Researcher: This site on a bacterial DUF4160 domain-containing protein mixes greasy side chains, charged groups and strand backbone. A binder has to cover the first without leaving the others short of polar partners. Ours is a 67-residue minibinder.

The target: MKSLKHEEVDTQGGLFEMANLSPKRTGLPFVVWISPKAGARHDVRVKVSKSPKVHPSELIAIAIRPDVHEVGSNKMSAGDLAILKKWIAANYDVIVKYWDGEIECTEDAIAALKPID

The starting binder: QEEEPLPGESLAERLERIAYRAAEENDITADGLIIRVPPYPDGTLNIIFRVVGVVIARARARLRHHQ

Folding the sequences together gives this model.
Amino acid sequence: MKSLKHEEVDTQGGLFEMANLSPKRTGLPFVVWISPKAGARHDVRVKVSKSPKVHPSELIAIAIRPDVHEVGSNKMSAGDLAILKKWIAANYDVIVKYWDGEIECTEDAIAALKPID
Amino acid sequence: QEEEPLPGESLAERLERIAYRAAEENDITADGLIIRVPPYPDGTLNIIFRVVGVVIARARARLRHHQ
Repeated sequence: MKSLKHEEVDTQGGLFEMANLSPKRTGLPFVVWISPKAGARHDVRVKVSKSPKVHPSELIAIAIRPDVHEVGSNKMSAGDLAILKKWIAANYDVIVKYWDGEIECTEDAIAALKPID
Repeated sequence: QEEEPLPGESLAERLERIAYRAAEENDITADGLIIRVPPYPDGTLNIIFRVVGVVIARARARLRHHQ
């Protein structure tokens, strides 16, 4: 028997957590989602949706290193990707620290993020 | 609401996908929405939707075991 119940997720907190970030908060013309790693086998990603109403089939997964690019079948327009890259650059440290668990509290991660413009 | 894993999907990716689906199915929107999936020892996910300090909705899903 393996002790898989003690894997990468903190048993005192939620098993998994994530947050959306609206245009009002970010200055972006779309919604961004951030999350901790929480056992993911890939490096840090954010997700993008056109509106706060989530349609899972329309989410766009974005890797942020070594460069910012779409992963998977859904793509952003070149203009939207360019403005997203600006926001990611301004908030790179917070996004990575939240993914890595250095910022554990989701509310603290949200509060540390800066809007563009 | 039973969820099957996708090929090569990690547990984290699976929980994320289920959380997005629950938000869609329950028509949940909010600025600064936080979605949490607490521990689920019996395979039942009790998904919590909140904004800072306030629970605004809950949803349930069933997670099938995967080896």

Modeller: All structures and binding changes here are computed predictions, not laboratory measurements. The binder lays its first helix across target F16, M18 and V54, while its first strand and the preceding loop pair with the target backbone from F16 to N20. Each step is compared with the best design so far, the incumbent.

Researcher: Would E16F, in the first helix, hurt how this binder sticks?

Modeller: Yes, it's predicted to hurt. Binder E16 lies against target F16 and M18 and forms a salt bridge with K47. Phenylalanine cannot supply that charge, which may explain the loss, but the variant's placement is too uncertain to show what the ring does.

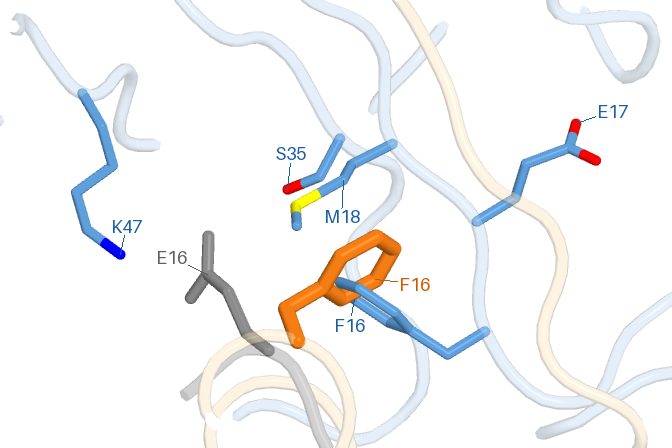
E16F laid onto the earlier pose near target F16, M18 and K47, with the old side chain gray, the new one orange and target residues blue. These views use one predicted model apiece and draw its polar contacts as dashes; the text counts only contacts that most of the models share.

Researcher: With L15I/R36V, would you call the result a stronger or weaker binder?

Modeller: Stronger, by prediction, and both mutations carry forward. In the helix, binder residue 15 trades contact with target F16 for target L15. On the strand, V36 gives up arginine's salt bridge to target E17 but still touches that residue. Valine's branched side chain generally suits strands, though neither mutation can be credited separately.

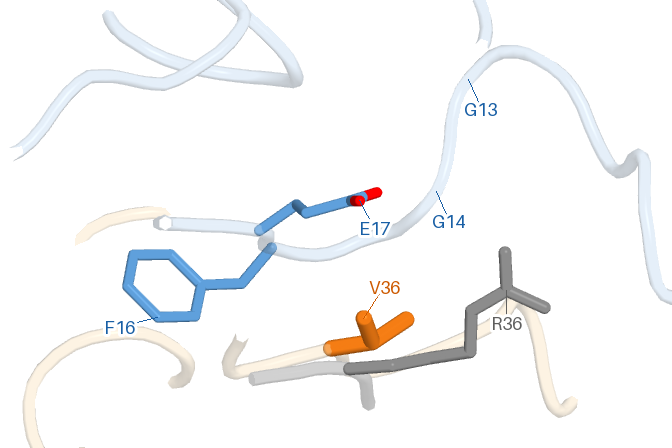
R36V beside target G13, G14, F16 and E17.

Researcher: Would Y20L bind better or worse than the incumbent?

Modeller: Better, in the model, so it stays. The binder's tyrosine spans target F16, M18, V54, P56 and L59 and hydrogen-bonds to K47. Leucine keeps only V54, P56 and L59. A compact hydrocarbon apparently fits this greasy patch well enough to outweigh the lost contacts.

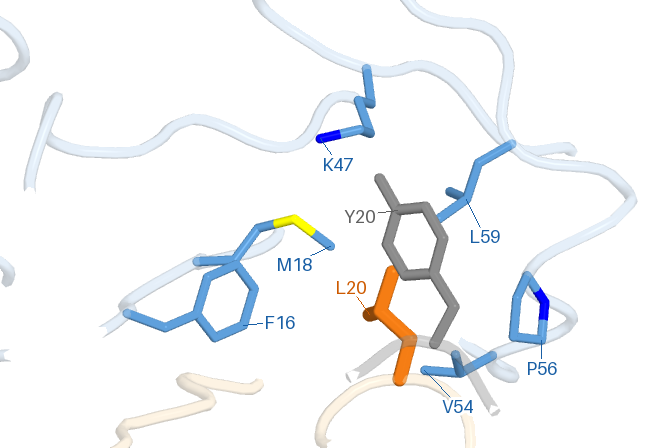
Y20L among target F16, M18, K47, V54, P56 and L59.

Researcher: Would D31G/P39L hurt binding?

Modeller: Yes, the predicted loss is large. These loop residues flank the binder's first strand, D31 touching target S22 and P39 touching target G14. Both substitutions could loosen the backbone, but the variant has no reliable pose, and this step cannot divide the blame.

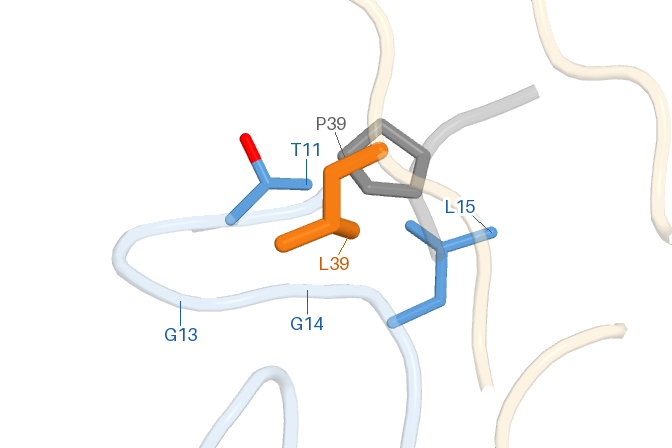
P39L laid onto the earlier pose, near target T11, G13, G14 and L15.

Researcher: With P39L alone, is the binder stronger or weaker?

Modeller: Much weaker, the model says. Leucine touches target L15 instead of G14, and the binder shifts, its A19 and I35 losing target F16. Proline's ring restricts the backbone, so it may hold the strand's exit in a useful shape.

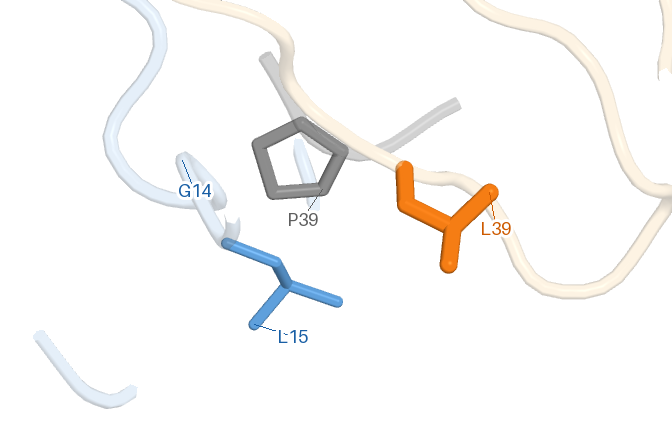
P39L beside target G14 and L15.

Researcher: Does A19Q bind better or worse than the incumbent?

Modeller: It's predicted to bind worse. Alanine on the binder's helix rests against target F16. Glutamine hydrogen-bonds to that residue's backbone and reaches M18, but the pose moves and binder E16 loses its contact with target F16. The space probably suits a small side chain.

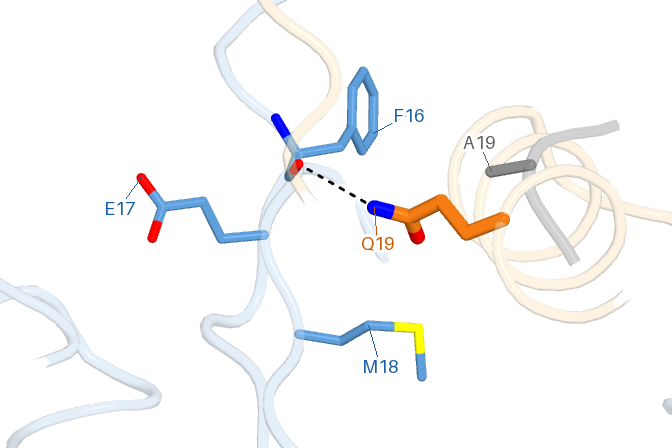
A19Q next to target F16, E17 and M18.

Researcher: Would V52P hurt?

Modeller: No, it's expected to help, and it joins the incumbent. Valine and proline both touch target E107 from the loop after the binder's second strand, while binder E24 gains contact with target V54. Proline may stiffen the loop, but the contacts say little about why it helps.

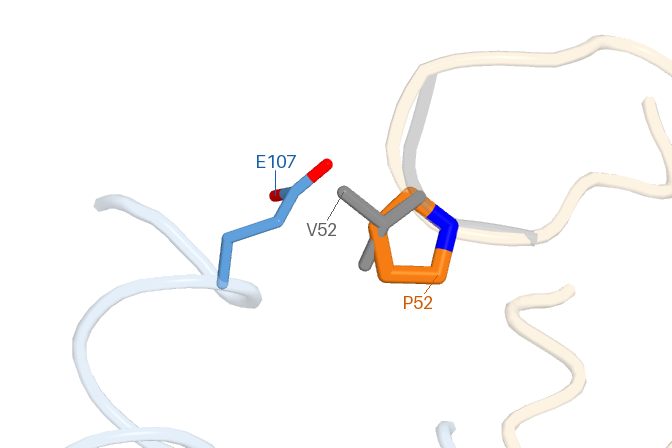
V52P against target E107.

Researcher: Is the binder stronger or weaker with L33M?

Modeller: Far weaker, as modelled. Binder L33, just before the first strand, pairs its backbone with target N20 and leans on W33. Methionine instead meets target T106, E107 and I110, and the binder moves, its L20 leaving target V54. The longer, flexible side chain seems to favor another surface at the expense of the pairing.

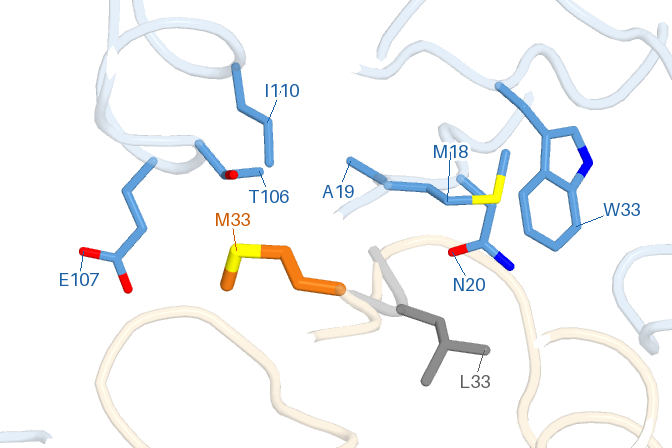
L33M with target N20, W33, T106, E107 and I110.

Researcher: How does E13D compare with the incumbent, better or worse?

Modeller: Better in the prediction, so it is kept. By now E13 on the binder's helix has no consistent partner, and the shorter aspartate only grazes target H42. Binder L20 gains target M18, while binder R50 loses its salt bridge to target E17. These changes don't clearly explain the gain.

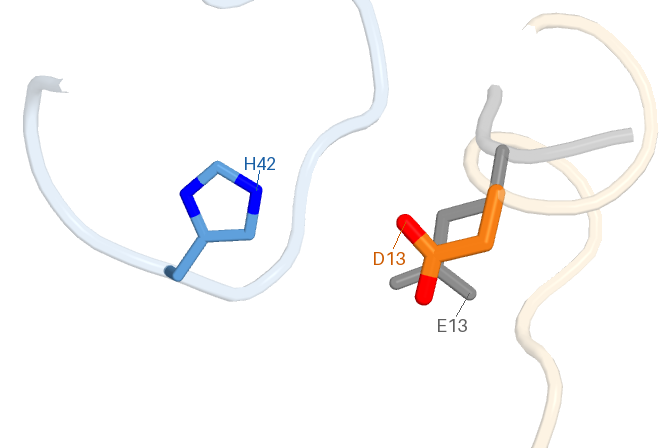
E13D near target H42.

Researcher: Would A23Q/P39L hurt its grip?

Modeller: Yes, it's predicted to hurt badly. Binder residue 23, in the helix, swaps contact with target V54 for a hydrogen bond to W33. Binder residue 39 leaves target V9, G13 and G14 and just brushes K5. The pose shifts, and either mutation could contribute.

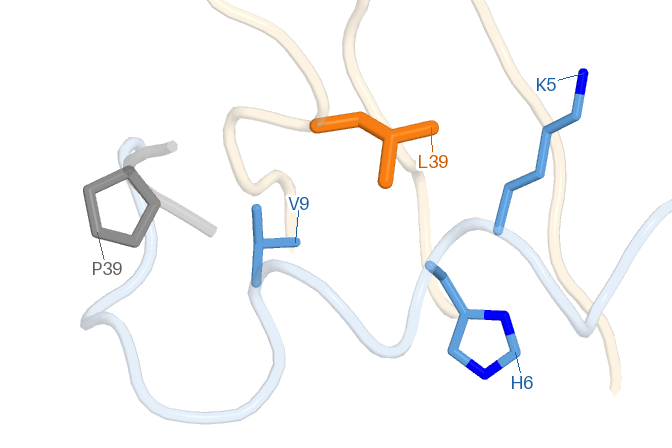
P39L, with the old binder laid onto the new pose, near target K5, H6 and V9.

Researcher: And P39L by itself on this incumbent, stronger or weaker?

Modeller: Weaker, by prediction. Leucine makes a backbone hydrogen bond with target G14 but gives up proline's fit against V9, G13 and G14. The binder shifts, and its A19 again loses target F16. That supports the idea that proline helps position the binder.

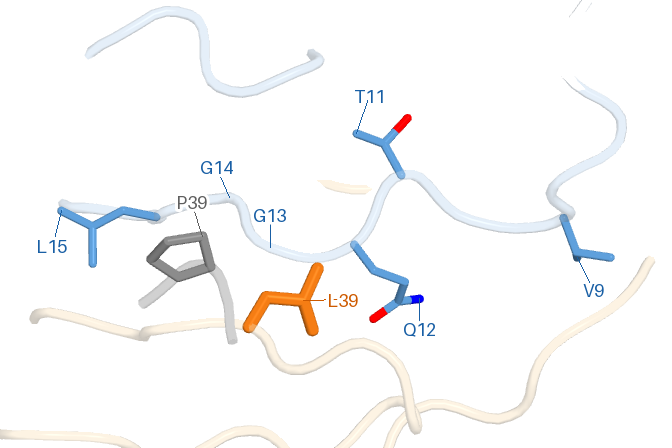
P39L beside target V9, G13, G14 and L15.

Researcher: Would G32D bind better or worse than the incumbent?

Modeller: Worse, according to the model. This binder loop position keeps its backbone hydrogen bond to target N20 and adds a salt bridge with R25, but binder T29 loses its bond to the backbone of target K53. Glycine allows bends that other residues resist, so a side chain here may strain the loop.

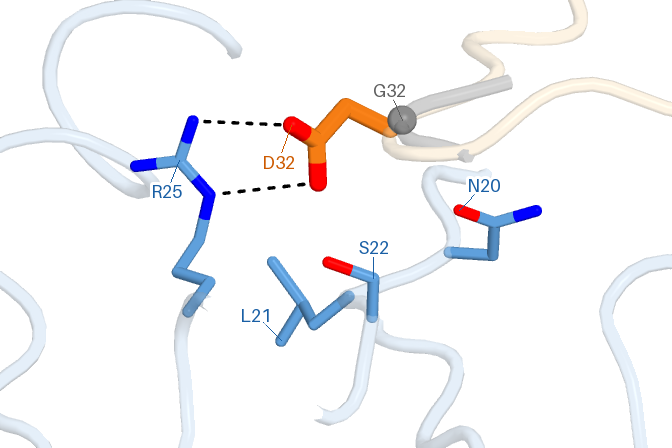
G32D near target N20, S22 and R25.

Researcher: Would A23Q alone hurt?

Modeller: Yes, severely in the prediction. Alanine nestles against target V54, whereas glutamine hydrogen-bonds to the backbone of target P52. The binder shifts, its L20 losing target V54 and its E24 losing P56. A long polar side chain probably keeps the helix from settling on this patch.

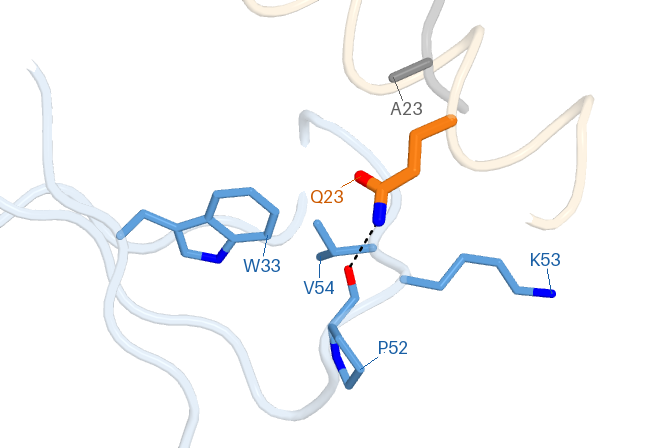
A23Q among target W33, P52, K53 and V54.

Researcher: Would G32H make a stronger or weaker binder?

Modeller: A much weaker one is predicted. Histidine retains glycine's backbone bond to target N20 and lies against R25, but the pose changes and binder V37 loses both backbone pairing and side-chain contact with target L15. As with aspartate, reaching R25 seems a poor trade for glycine's freedom.

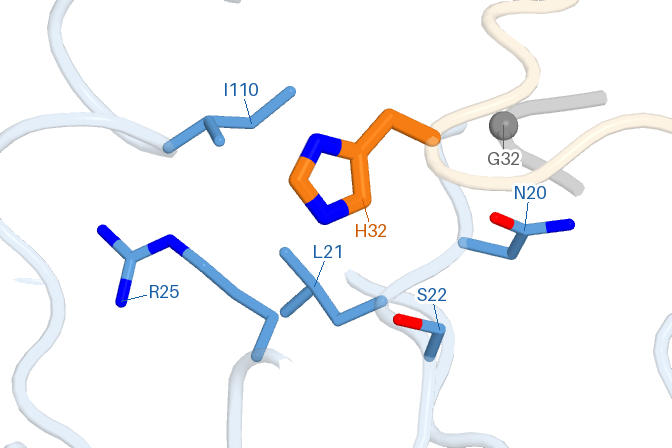
G32H near target N20, S22, R25 and I110.

Researcher: Is S10Y better or worse than the incumbent?

Modeller: Neither; predicted binding is about the same, so serine stays. In the loop before the binder's first helix, serine skims target R41, and tyrosine makes fuller contact. Aromatic rings often sit well against arginine, but this peripheral contact apparently adds little.

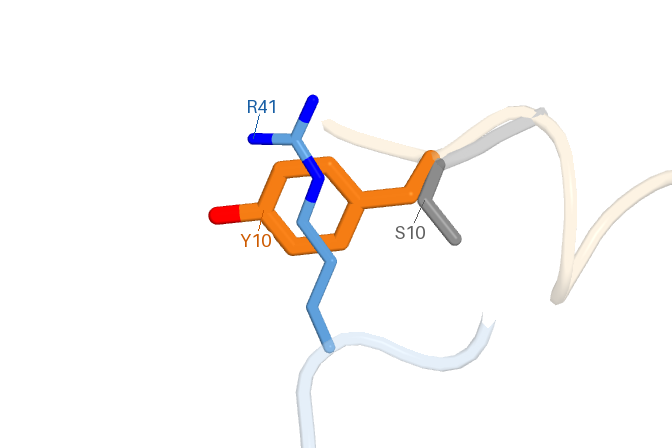
S10Y beside target R41.

Researcher: Would E24L hurt binding?

Modeller: Yes, the model expects it to. Glutamate on the binder's helix hydrogen-bonds to target H55 and touches P56. Leucine touches K53 and H55 but cannot make that bond, and binder L20 and A23 both lose target V54. This rim of the greasy patch seems to prefer a polar partner.

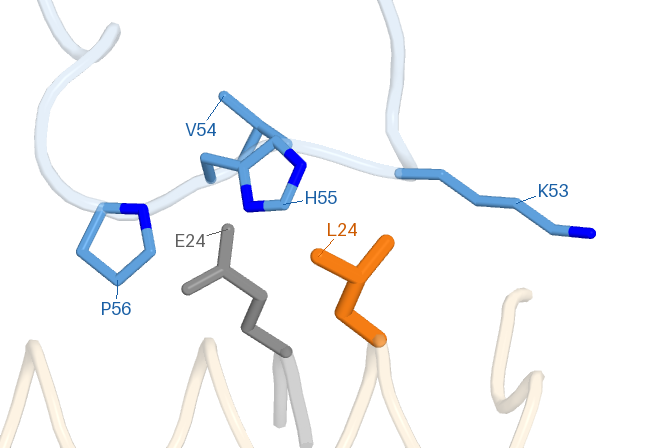
E24L with target K53, V54, H55 and P56.

Researcher: With L33M on the present incumbent, stronger or weaker?

Modeller: Again far weaker in the model. Methionine leaves leucine's partners, target N20 and W33, for T106, E107 and I110. The binder shifts, and its A30 also loses a backbone bond to target N20. The repeat suggests that leucine helps seat this loop.

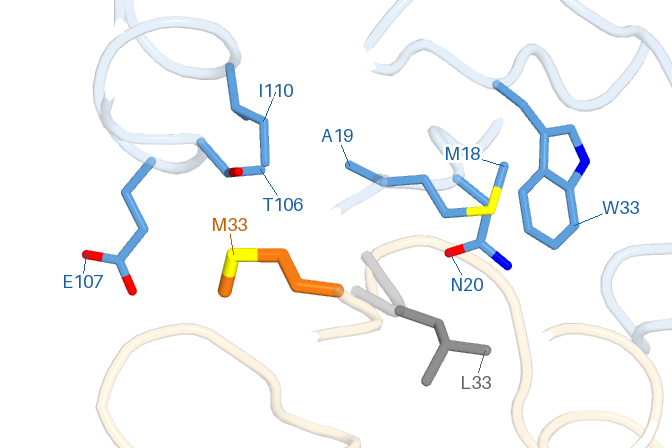
L33M with target N20, W33, T106, E107 and I110.

Researcher: Which design is best overall?

Modeller: The one carrying E13D/L15I/Y20L/R36V/V52P. It is predicted to bind far better than the start, with a confidently modelled interface.

Its sequence: QEEEPLPGESLADRIERIALRAAEENDITADGLIIVVPPYPDGTLNIIFRVPGVVIARARARLRHHQ

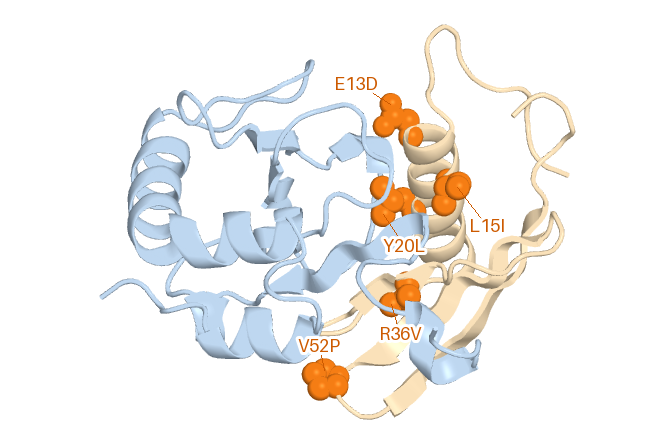
The final complex, with the target pale blue, the binder pale orange and side chains that differ from the start as orange spheres.

Researcher: So what does this target want from a binder?

Modeller: The predictions favor backbone pairing backed by a closely fitted helix. Binder L33, I35 and V37 hydrogen-bond along the target's L15 to N20 stretch, with glycine at 32, leucine at 33 and proline at 39 apparently keeping that segment in place. Proline is also favored at binder 52, against target E107.

On the binder's helix, they favor leucine at 20 for target M18, V54, P56 and L59, flanked by small alanines at 19 and 23. Glutamates at binder 16 and 24 supply polar partners for target K47 and H55. Aspartate is preferred at binder 13 for unclear reasons, and I15 and V36 are supported only as a pair.

They argue against swapping those glutamates for greasy residues, crowding the alanine positions with glutamine, adding a side chain at 32, or using methionine at 33 or leucine at 39. In these models, a new hydrogen bond or salt bridge does not pay when it disturbs the fit around it.